# A nanobody against a viral envelope glycoprotein

The binder covers a surface of a viral envelope glycoprotein built from loops, strands and helices. It presents several tyrosines, an aspartate and an arginine on the strands, and a proline-rich loop with backbone carbonyls available for hydrogen bonding.

Target sequence: MELWDVGCALGEYKYNNKPVDRGQYLCLSRHVKTYTTAGKFAVGFIADHYVKNPEDMVPAAECYVRAYCYTGQPLDENGEYKLEPPPKPMTVKELQDWFVRECRYRRKISLD

Starting nanobody: QVQLQESGGGLVQAGGSLRLSCAASGSISSYEQMTWYRQAPGKQREWVATMRKGGGIYYASSVEGRFTLSRDNAKNTVYLQMNSLKPEDTAVYYCNLQNVYYSYWGQGTQVTVSS

The predicted pose of the binder on its target:
Amino acid sequence: MELWDVGCALGEYKYNNKPVDRGQYLCLSRHVKTYTTAGKFAVGFIADHYVKNPEDMVPAAECYVRAYCYTGQPLDENGEYKLEPPPKPMTVKELQDWFVRECRYRRKISLD
Amino acid sequence: QVQLQESGGGLVQAGGSLRLSCAASGSISSYEQMTWYRQAPGKQREWVATMRKGGGIYYASSVEGRFTLSRDNAKNTVYLQMNSLKPEDTAVYYCNLQNVYYSYWGQGTQVTVSS
Repeated sequence: MELWDVGCALGEYKYNNKPVDRGQYLCLSRHVKTYTTAGKFAVGFIADHYVKNPEDMVPAAECYVRAYCYTGQPLDENGEYKLEPPPKPMTVKELQDWFVRECRYRRKISLD
Repeated sequence: QVQLQESGGGLVQAGGSLRLSCAASGSISSYEQMTWYRQAPGKQREWVATMRKGGGIYYASSVEGRFTLSRDNAKNTVYLQMNSLKPEDTAVYYCNLQNVYYSYWGQGTQVTVSS
């Protein structure tokens, strides 16, 4: 998800206990690093989509975030973005609302 | 692969108590977080309580003060003690055990609180 010229969010949804592999992890981490270096606000996240009955599809925004990384977070010992669980359980909708607020703020200050 | 099985659900009168268990087929001590969710008929799945590896424990405001999350690493089991139960707590309760790479869900246990 891209928002104006100031921010970009990329997410991976995992259905019914499917694992994340190392390549998927690195794609999200490097997405944040690349866009941050370009002066943008970036988010990478993993969300869990659990559906017991295929007829009972859960909207993507109601899924819970397993882990995320973002522009401005503390880097790990190797200078890389580490995907970590949110401080409190958070839905994709809540993450998106936060992402939009951050992009609006950054757009505002970039116009000054 | 870790398999999770919830138990301890049932029918209880309002004001009563239940203790839910989530038994894992393997070690739980290496995972980053253990979480209980619940889902009432026709509603979206709702977060209830989370325990983090570093010791942080968090509760949804609707259950704080009434529910207590704990674990027994030797038994590979997570517990949810539910006190002062209300009809609004009626739901299927699901256990989740995860780190960044893996997320495991149980099949759920039904809790029904009659008025």

Numbering is sequential along each chain and follows no antibody scheme. All structures and binding effects here are computed, not measured, and may be mistaken.

At the start, the binder's CDR3 loop lies against target residues including Val20, Tyr25, Asp48 and Arg66. CDR2 meets the target's proline-rich loop, Pro85 to Pro89, and the framework covers target Tyr50 and Tyr64. Each variant is made from the best design so far, called the reference, and compared with it. Substitutions are always in the binder.

## CDR3 and its neighbouring loops

Gln98→Ile replaces a CDR3 residue that rests against target Arg66. Is this variant at least as good as the reference?

No, it is predicted to fall short. Isoleucine keeps that contact and reaches target Pro85, but the backbone hydrogen bonds from binder Val100 to target Arg66 and from binder Trp105 to target Asn17 disappear. A branched side chain may nudge the loop out of place, outweighing the added packing.

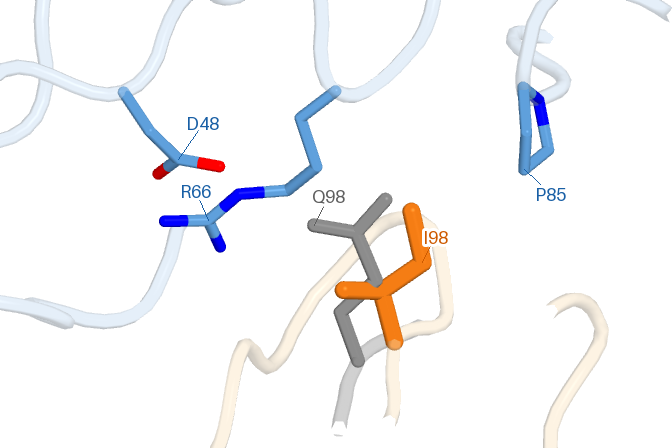
Gln98→Ile, with the old side chain in gray, the new one in orange, and target Asp48, Arg66 and Pro85 in blue. Each close-up shows one of several predicted models, with close polar atoms joined by dashes; only those that persist from model to model count as bonds in the text.

Tyr101→His changes a ring that lies against target Val20 and Tyr25, while its backbone bonds to target Val20 and Arg66. Does the variant gain or lose affinity?

It loses predicted affinity. Histidine keeps the backbone bonds but trades packing against target Val20 for a hydrogen bond, and binder Ser103 loses its bond to target Asp48. This patch probably prefers a larger, less polar ring.

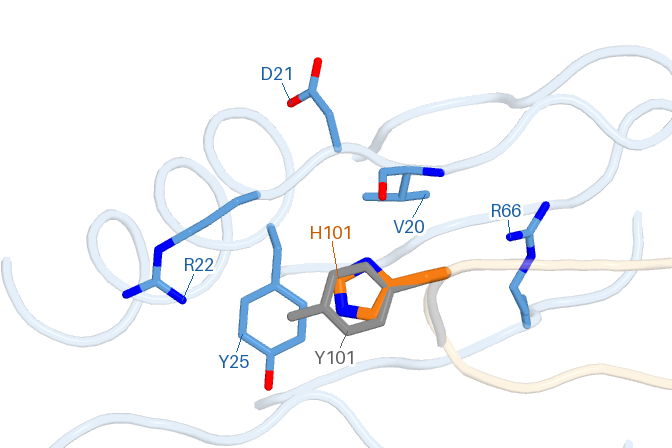
Tyr101→His beside target Val20, Tyr25 and Arg66.

Arg52→Phe and Tyr101→Phe come together. The arginine, in CDR2, touches target Pro85 and Pro87 and bonds to the target backbone at Pro86 and Pro87; the tyrosine covers target Val20 and Tyr25. How does the pair fare?

It fares worse in the prediction. Binder Phe101 preserves the tyrosine's contacts and adds target Arg22. Binder Phe52 lies along target Pro87 to Pro89 but cannot donate the arginine's hydrogen bonds, which seems the likelier cost.

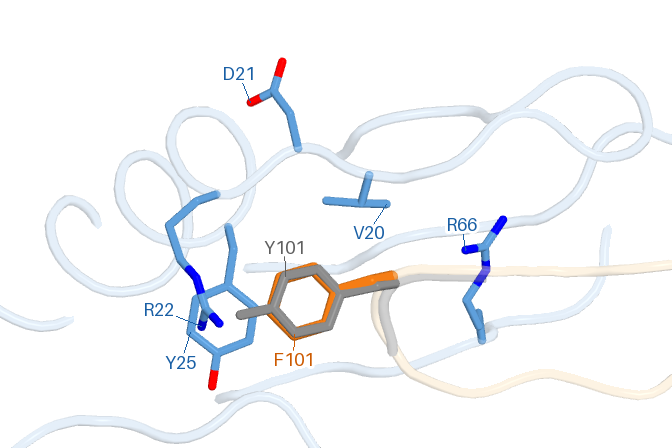
Tyr101→Phe among target Val20, Arg22, Tyr25 and Arg66.

Tyr58→Gln alters a CDR2 residue with no steady target contact, and comes with Tyr101→Phe at the ring against target Val20 and Tyr25. Do they damage the interface?

No, they are predicted to benefit binding, and this variant becomes the reference. Binder Gln58 bonds to the backbone of target Pro87, while Phe101 retains the old ring's contacts. The new bond plausibly explains the gain, though neither substitution is tested alone.

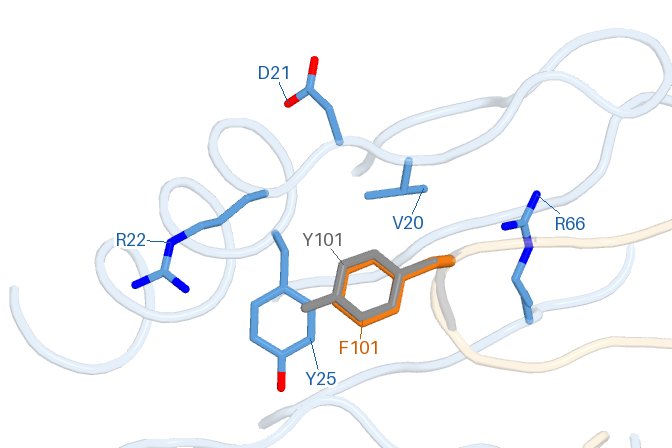
Tyr101→Phe with target Val20, Tyr25 and Arg66.

Gln98→Ala shortens a side chain that, in this reference, touches target Arg66 and bonds to its backbone. Does the variant measure up?

Yes, it is predicted to surpass the reference, and the alanine is carried forward. It only grazes target Arg66, while binder Gln33 settles against target Pro85. Given the isoleucine result, a small residue here may let the surrounding loops sit more comfortably.

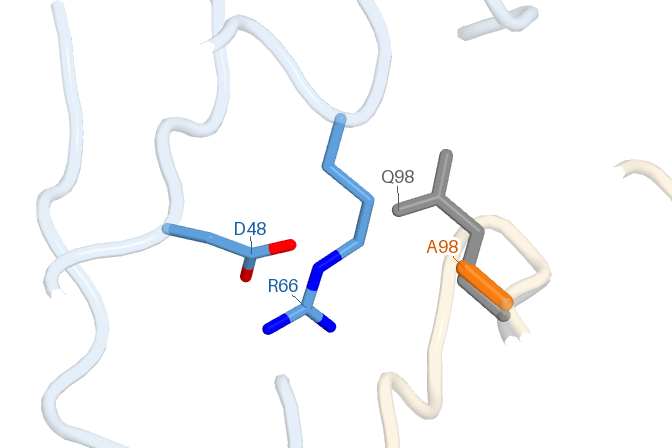
Gln98→Ala near target Asp48 and Arg66.

Glu32→Asp changes a CDR1 residue that brushes target Pro85, and Tyr102→Asn removes a ring resting on target Pro19. Is affinity gained or lost?

Predicted affinity rises, and both substitutions join the reference. Binder Asp32 still only brushes target Pro85, and binder Asn102 makes glancing contact with target Pro19 and Arg66. The contacts do not explain the improvement.

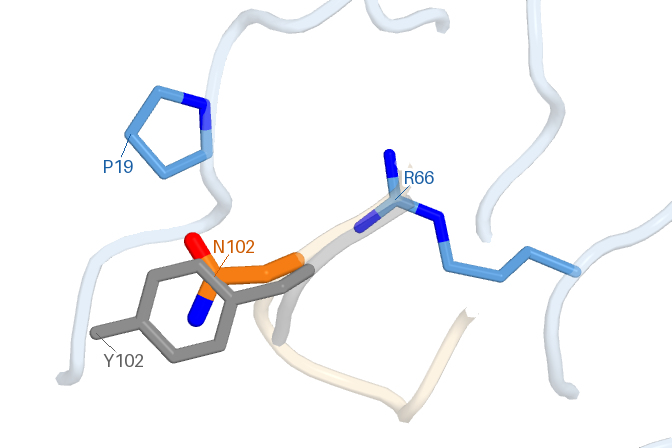
Tyr102→Asn beside target Pro19 and Arg66.

## The target's proline-rich loop and Asp48

Arg52→Asn replaces the donor to the target backbone at Pro86 and Pro87, and Asn96→Ser changes a residue just within reach of target Asp48. How does this variant compare with the reference?

It is predicted to fare worse. Binder Asn52 bonds to target Pro87 but not Pro86, and binder Ser96 has no steady contact. Other binder residues gain contacts along the proline-rich loop, while binder Trp105 leaves target Asp48. Asparagine may lack the necessary reach, but either substitution could contribute.

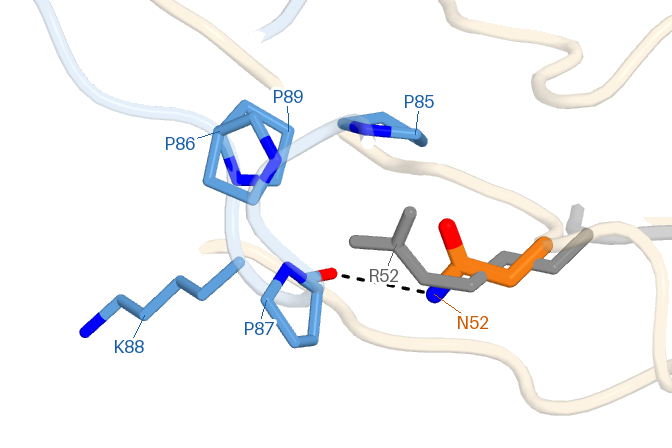
Arg52→Asn along target Pro85 to Pro89.

Ser103→Thr alters a residue that bonds to target Asp48 and touches target Arg66, while Tyr104→Thr removes a ring lying on target Asn17. Is the interface harmed?

Yes, modelled binding suffers greatly. Binder Thr103 contacts target Asn17 and Arg66 but, despite its hydroxyl, makes no bond to target Asp48. Binder Thr104 scarcely reaches target Asn17, and framework contacts with target Asp48 and Tyr50 are lost. The added methyl at position 103 may misalign the hydroxyl, although the missing ring could also matter.

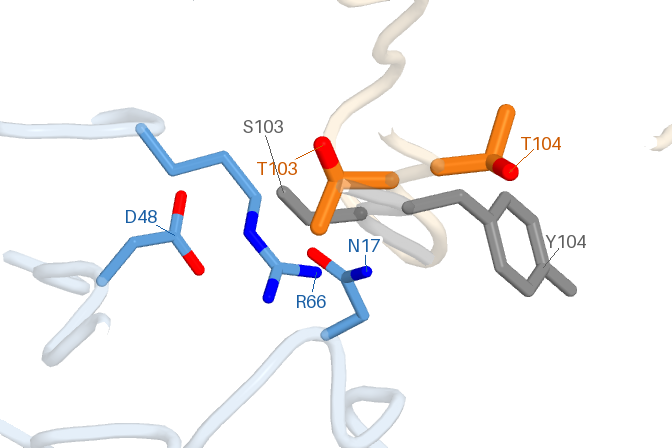
Ser103→Thr and Tyr104→Thr with target Asn17, Asp48 and Arg66.

Thr50→Gly removes a light touch on target Pro89, and Ser103→Phe replaces the serine bonded to target Asp48. Does this variant at least match the reference?

No, its predicted binding falls far short. The binder cannot be placed reliably on the target, so no new contacts can be read. A phenyl ring probably overfills the serine's space, and glycine may also loosen CDR2.

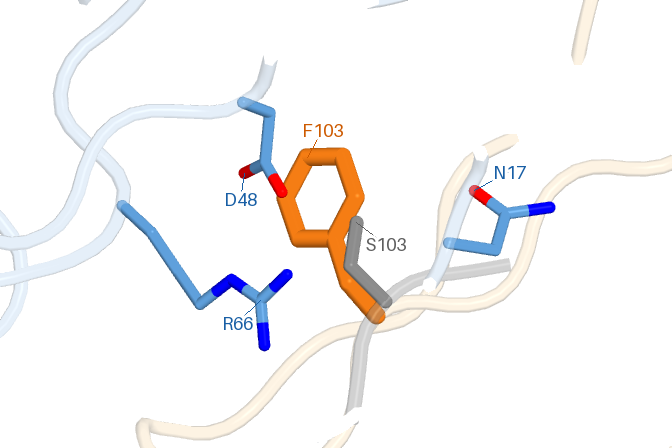
Ser103→Phe with target Asn17, Asp48 and Arg66.

Arg52→Gln changes the residue bonded to target Pro86 and Pro87, and Tyr104→Lys changes the one lying on target Asn17. Does affinity rise or fall?

Computed affinity falls. Lysine maintains the contact with target Asn17, whereas glutamine only skims the prolines. Losing the arginine's hydrogen bonds is again the likely cost, though it is not isolated.

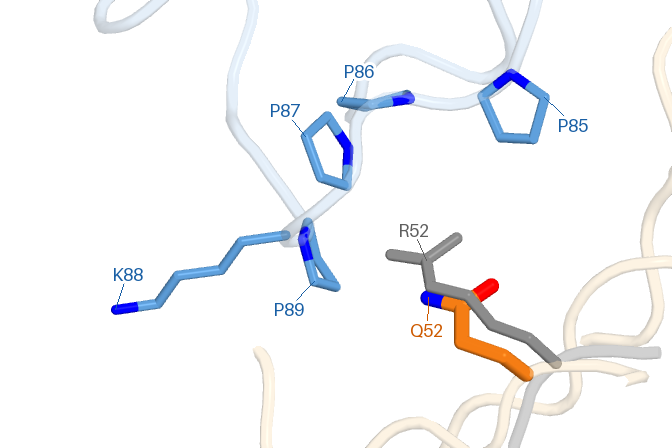
Arg52→Gln beside target Pro85 to Pro89.

Gln58→Tyr restores the starting residue at a position now bonded to target Pro87, and Ser103→Asn changes the partner of target Asp48. How does the combination fare?

It fares far worse in the prediction, and no dependable bound arrangement emerges. Asparagine can donate hydrogen bonds but may be too large for this site. The reversion may add to the loss.

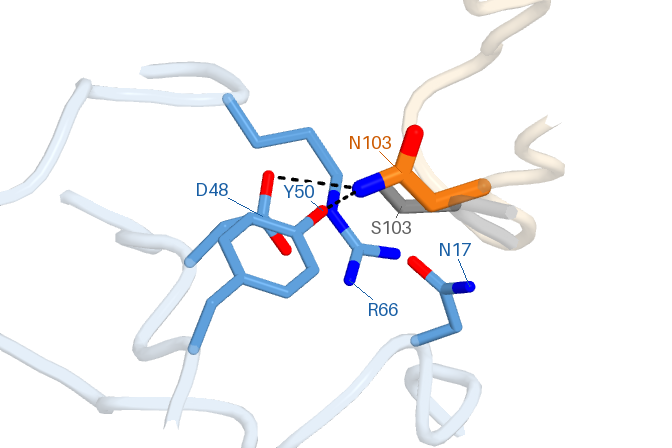
Ser103→Asn among target Asn17, Asp48, Tyr50 and Arg66.

Ser103→Arg, on its own, puts a positive charge where serine meets target Asp48 and Arg66. Does it damage the interface?

Yes, binding is expected to suffer severely, and the modelled complex is too uncertain to interpret. Arginine could in principle pair with the aspartate, but it probably lacks room and may be repelled by target Arg66. Changing this position alone is enough for a large predicted loss.

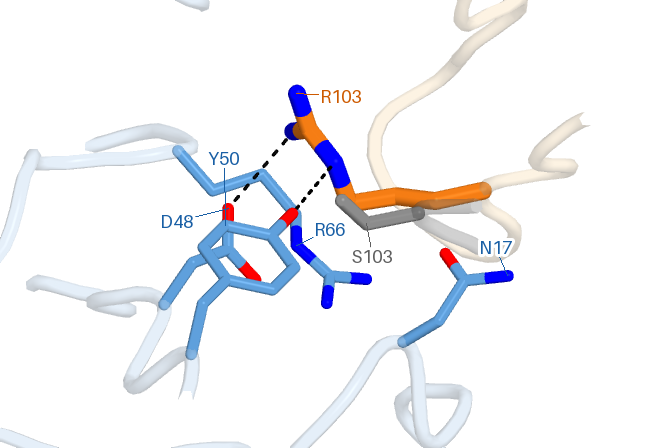
Ser103→Arg with target Asn17, Asp48, Tyr50 and Arg66.

Arg52→Lys keeps the charge of the residue bonded to target Pro86 and Pro87, while Ser103→Val replaces the side chain bonded to target Asp48. Is the variant as good as the reference?

No, it is predicted to fall far below it, with no trustworthy placement on the target. Valine is branched and has no hydroxyl, so it probably suits this small polar site poorly. The lysine's effect cannot be separated out.

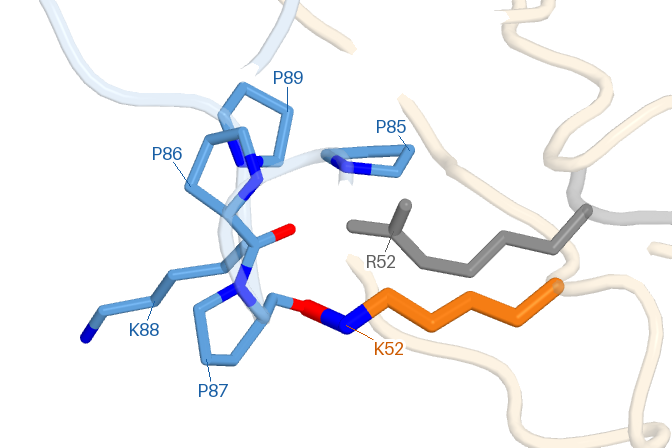
Arg52→Lys along target Pro85 to Pro89.

## The patch around target Tyr25

Val100→Tyr enlarges a residue that nestles against target Tyr25, Ala67 and Leu83 and bonds through its backbone to target Arg66. Does the variant gain or lose affinity?

It loses a great deal of predicted affinity, and the binder's position becomes uncertain. Valine likely fills a compact hydrophobic hollow that cannot take a long ring with a polar tip.

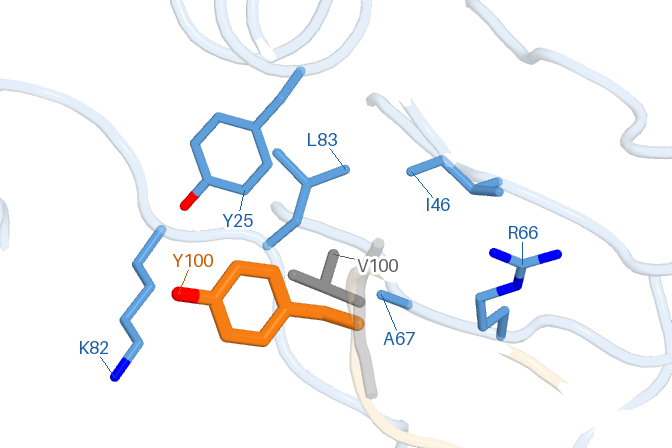
Val100→Tyr among target Tyr25, Ile46, Arg66, Ala67 and Leu83.

## Around the target's prolines and strands

Gln33→Tyr changes a CDR1 residue resting on target Pro85, and Gln58→Tyr replaces the glutamine bonded to target Pro87. How do they fare against the reference?

They are predicted to fare far worse. Binder Tyr33 stays on target Pro85 and adds a bond to the backbone of target Arg66. However, binder Tyr58 hardly reaches target Pro87, and binder Arg52 also loses its bond to that proline. The weaker hold on this loop probably outweighs the new bond.

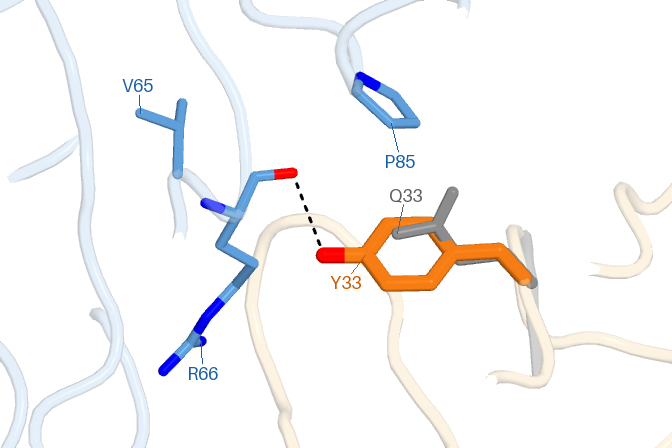
Gln33→Tyr near target Val65, Arg66 and Pro85.

Asp32→Leu and Asn96→Lys change residues that lightly touch target Pro85 and Asp48, respectively. Do they harm the interface?

Yes, predicted binding suffers heavily. Leucine packs against target Pro85 and lysine forms a salt bridge with target Asp48. Yet binder Trp105 loses contact with that aspartate, and binder Arg45 loses its bond to the backbone of target Tyr50. The new contacts may come at the price of shifting the framework.

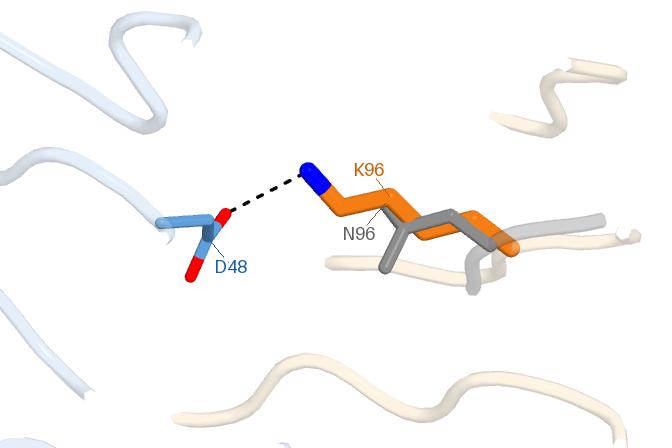
Asn96→Lys beside target Asp48.

Thr50→Ile puts a more hydrophobic side chain where threonine brushes target Pro89. Does this variant clear the bar set by the reference?

No, it falls short in the prediction. Isoleucine sits more firmly on target Pro89, but binder Arg45 loses its hydrogen bond to target Tyr50, binder Tyr94 leaves that tyrosine, and binder Trp105 leaves target Asp48. Extra bulk here may tilt the framework away.

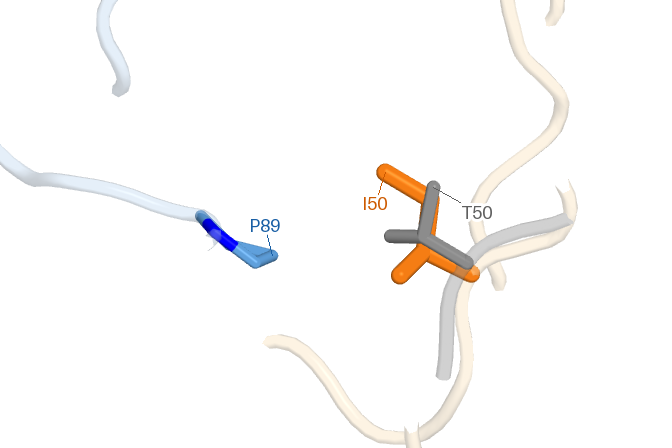
Thr50→Ile beside target Pro89.

Ser103→Leu places a hydrocarbon side chain where serine bonds to target Asp48 and touches target Arg66. Is affinity gained or lost?

Predicted affinity drops sharply, and no reliable complex is found. Leucine is bulkier than serine and cannot hydrogen-bond to the aspartate, which fits the inference that this site is tight and polar.

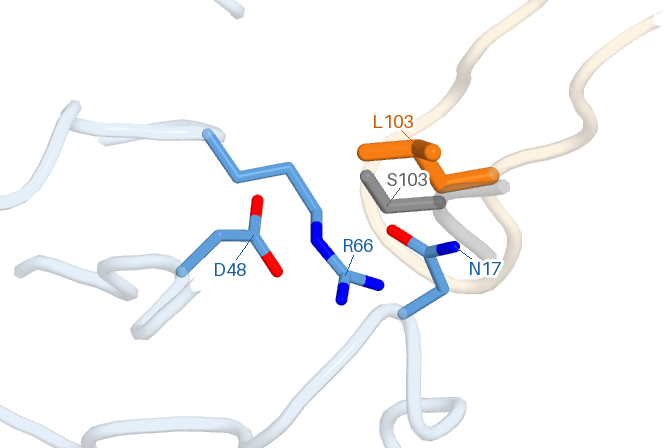
Ser103→Leu with target Asn17, Asp48 and Arg66.

## The whole interface

The best design carries Glu32→Asp, Tyr58→Gln, Gln98→Ala, Tyr101→Phe and Tyr102→Asn. It is predicted to bind far better than the starting nanobody, and its interface is modelled with confidence.

Final sequence: QVQLQESGGGLVQAGGSLRLSCAASGSISSYDQMTWYRQAPGKQREWVATMRKGGGIQYASSVEGRFTLSRDNAKNTVYLQMNSLKPEDTAVYYCNLANVFNSYWGQGTQVTVSS

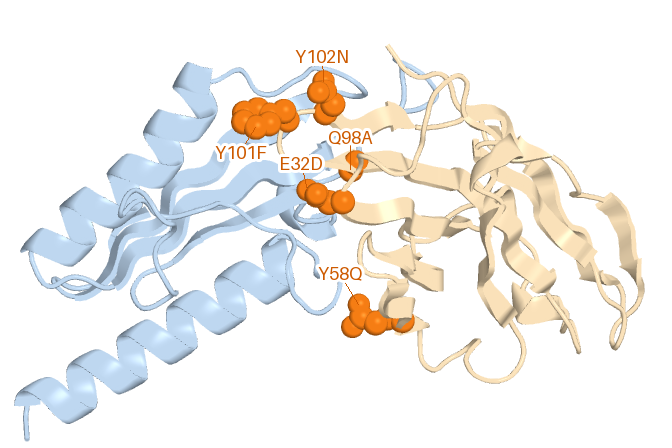
The final complex, with the target in pale blue, the binder in pale orange and the side chains that differ from the start as orange spheres.

The predictions favor a closely fitted CDR3. Serine at binder position 103 bonds to target Asp48, and every variant that replaces it does far worse. A compact hydrophobic residue, valine, suits position 100 against target Tyr25, Ala67 and Leu83. Position 101 favors a six-membered aromatic ring over target Val20 and Tyr25, and position 98 favors a small alanine.

At the target's proline-rich loop, the predictions favor hydrogen-bond donors that reach the backbone, as binder Arg52 and Gln58 do, although that evidence comes from paired substitutions. The framework completes the interface, with binder Tyr37 and Trp47 against target Tyr64, and binder Arg45, Tyr94 and Trp105 around target Tyr50. These framework residues are never varied.

The predictions argue against added bulk at binder positions 100 and 103, isoleucine at 98, and replacing the arginine at 52. They also disfavor extra packing or a new salt bridge when it costs existing backbone hydrogen bonds or the framework's contacts with target Asp48 and Tyr50.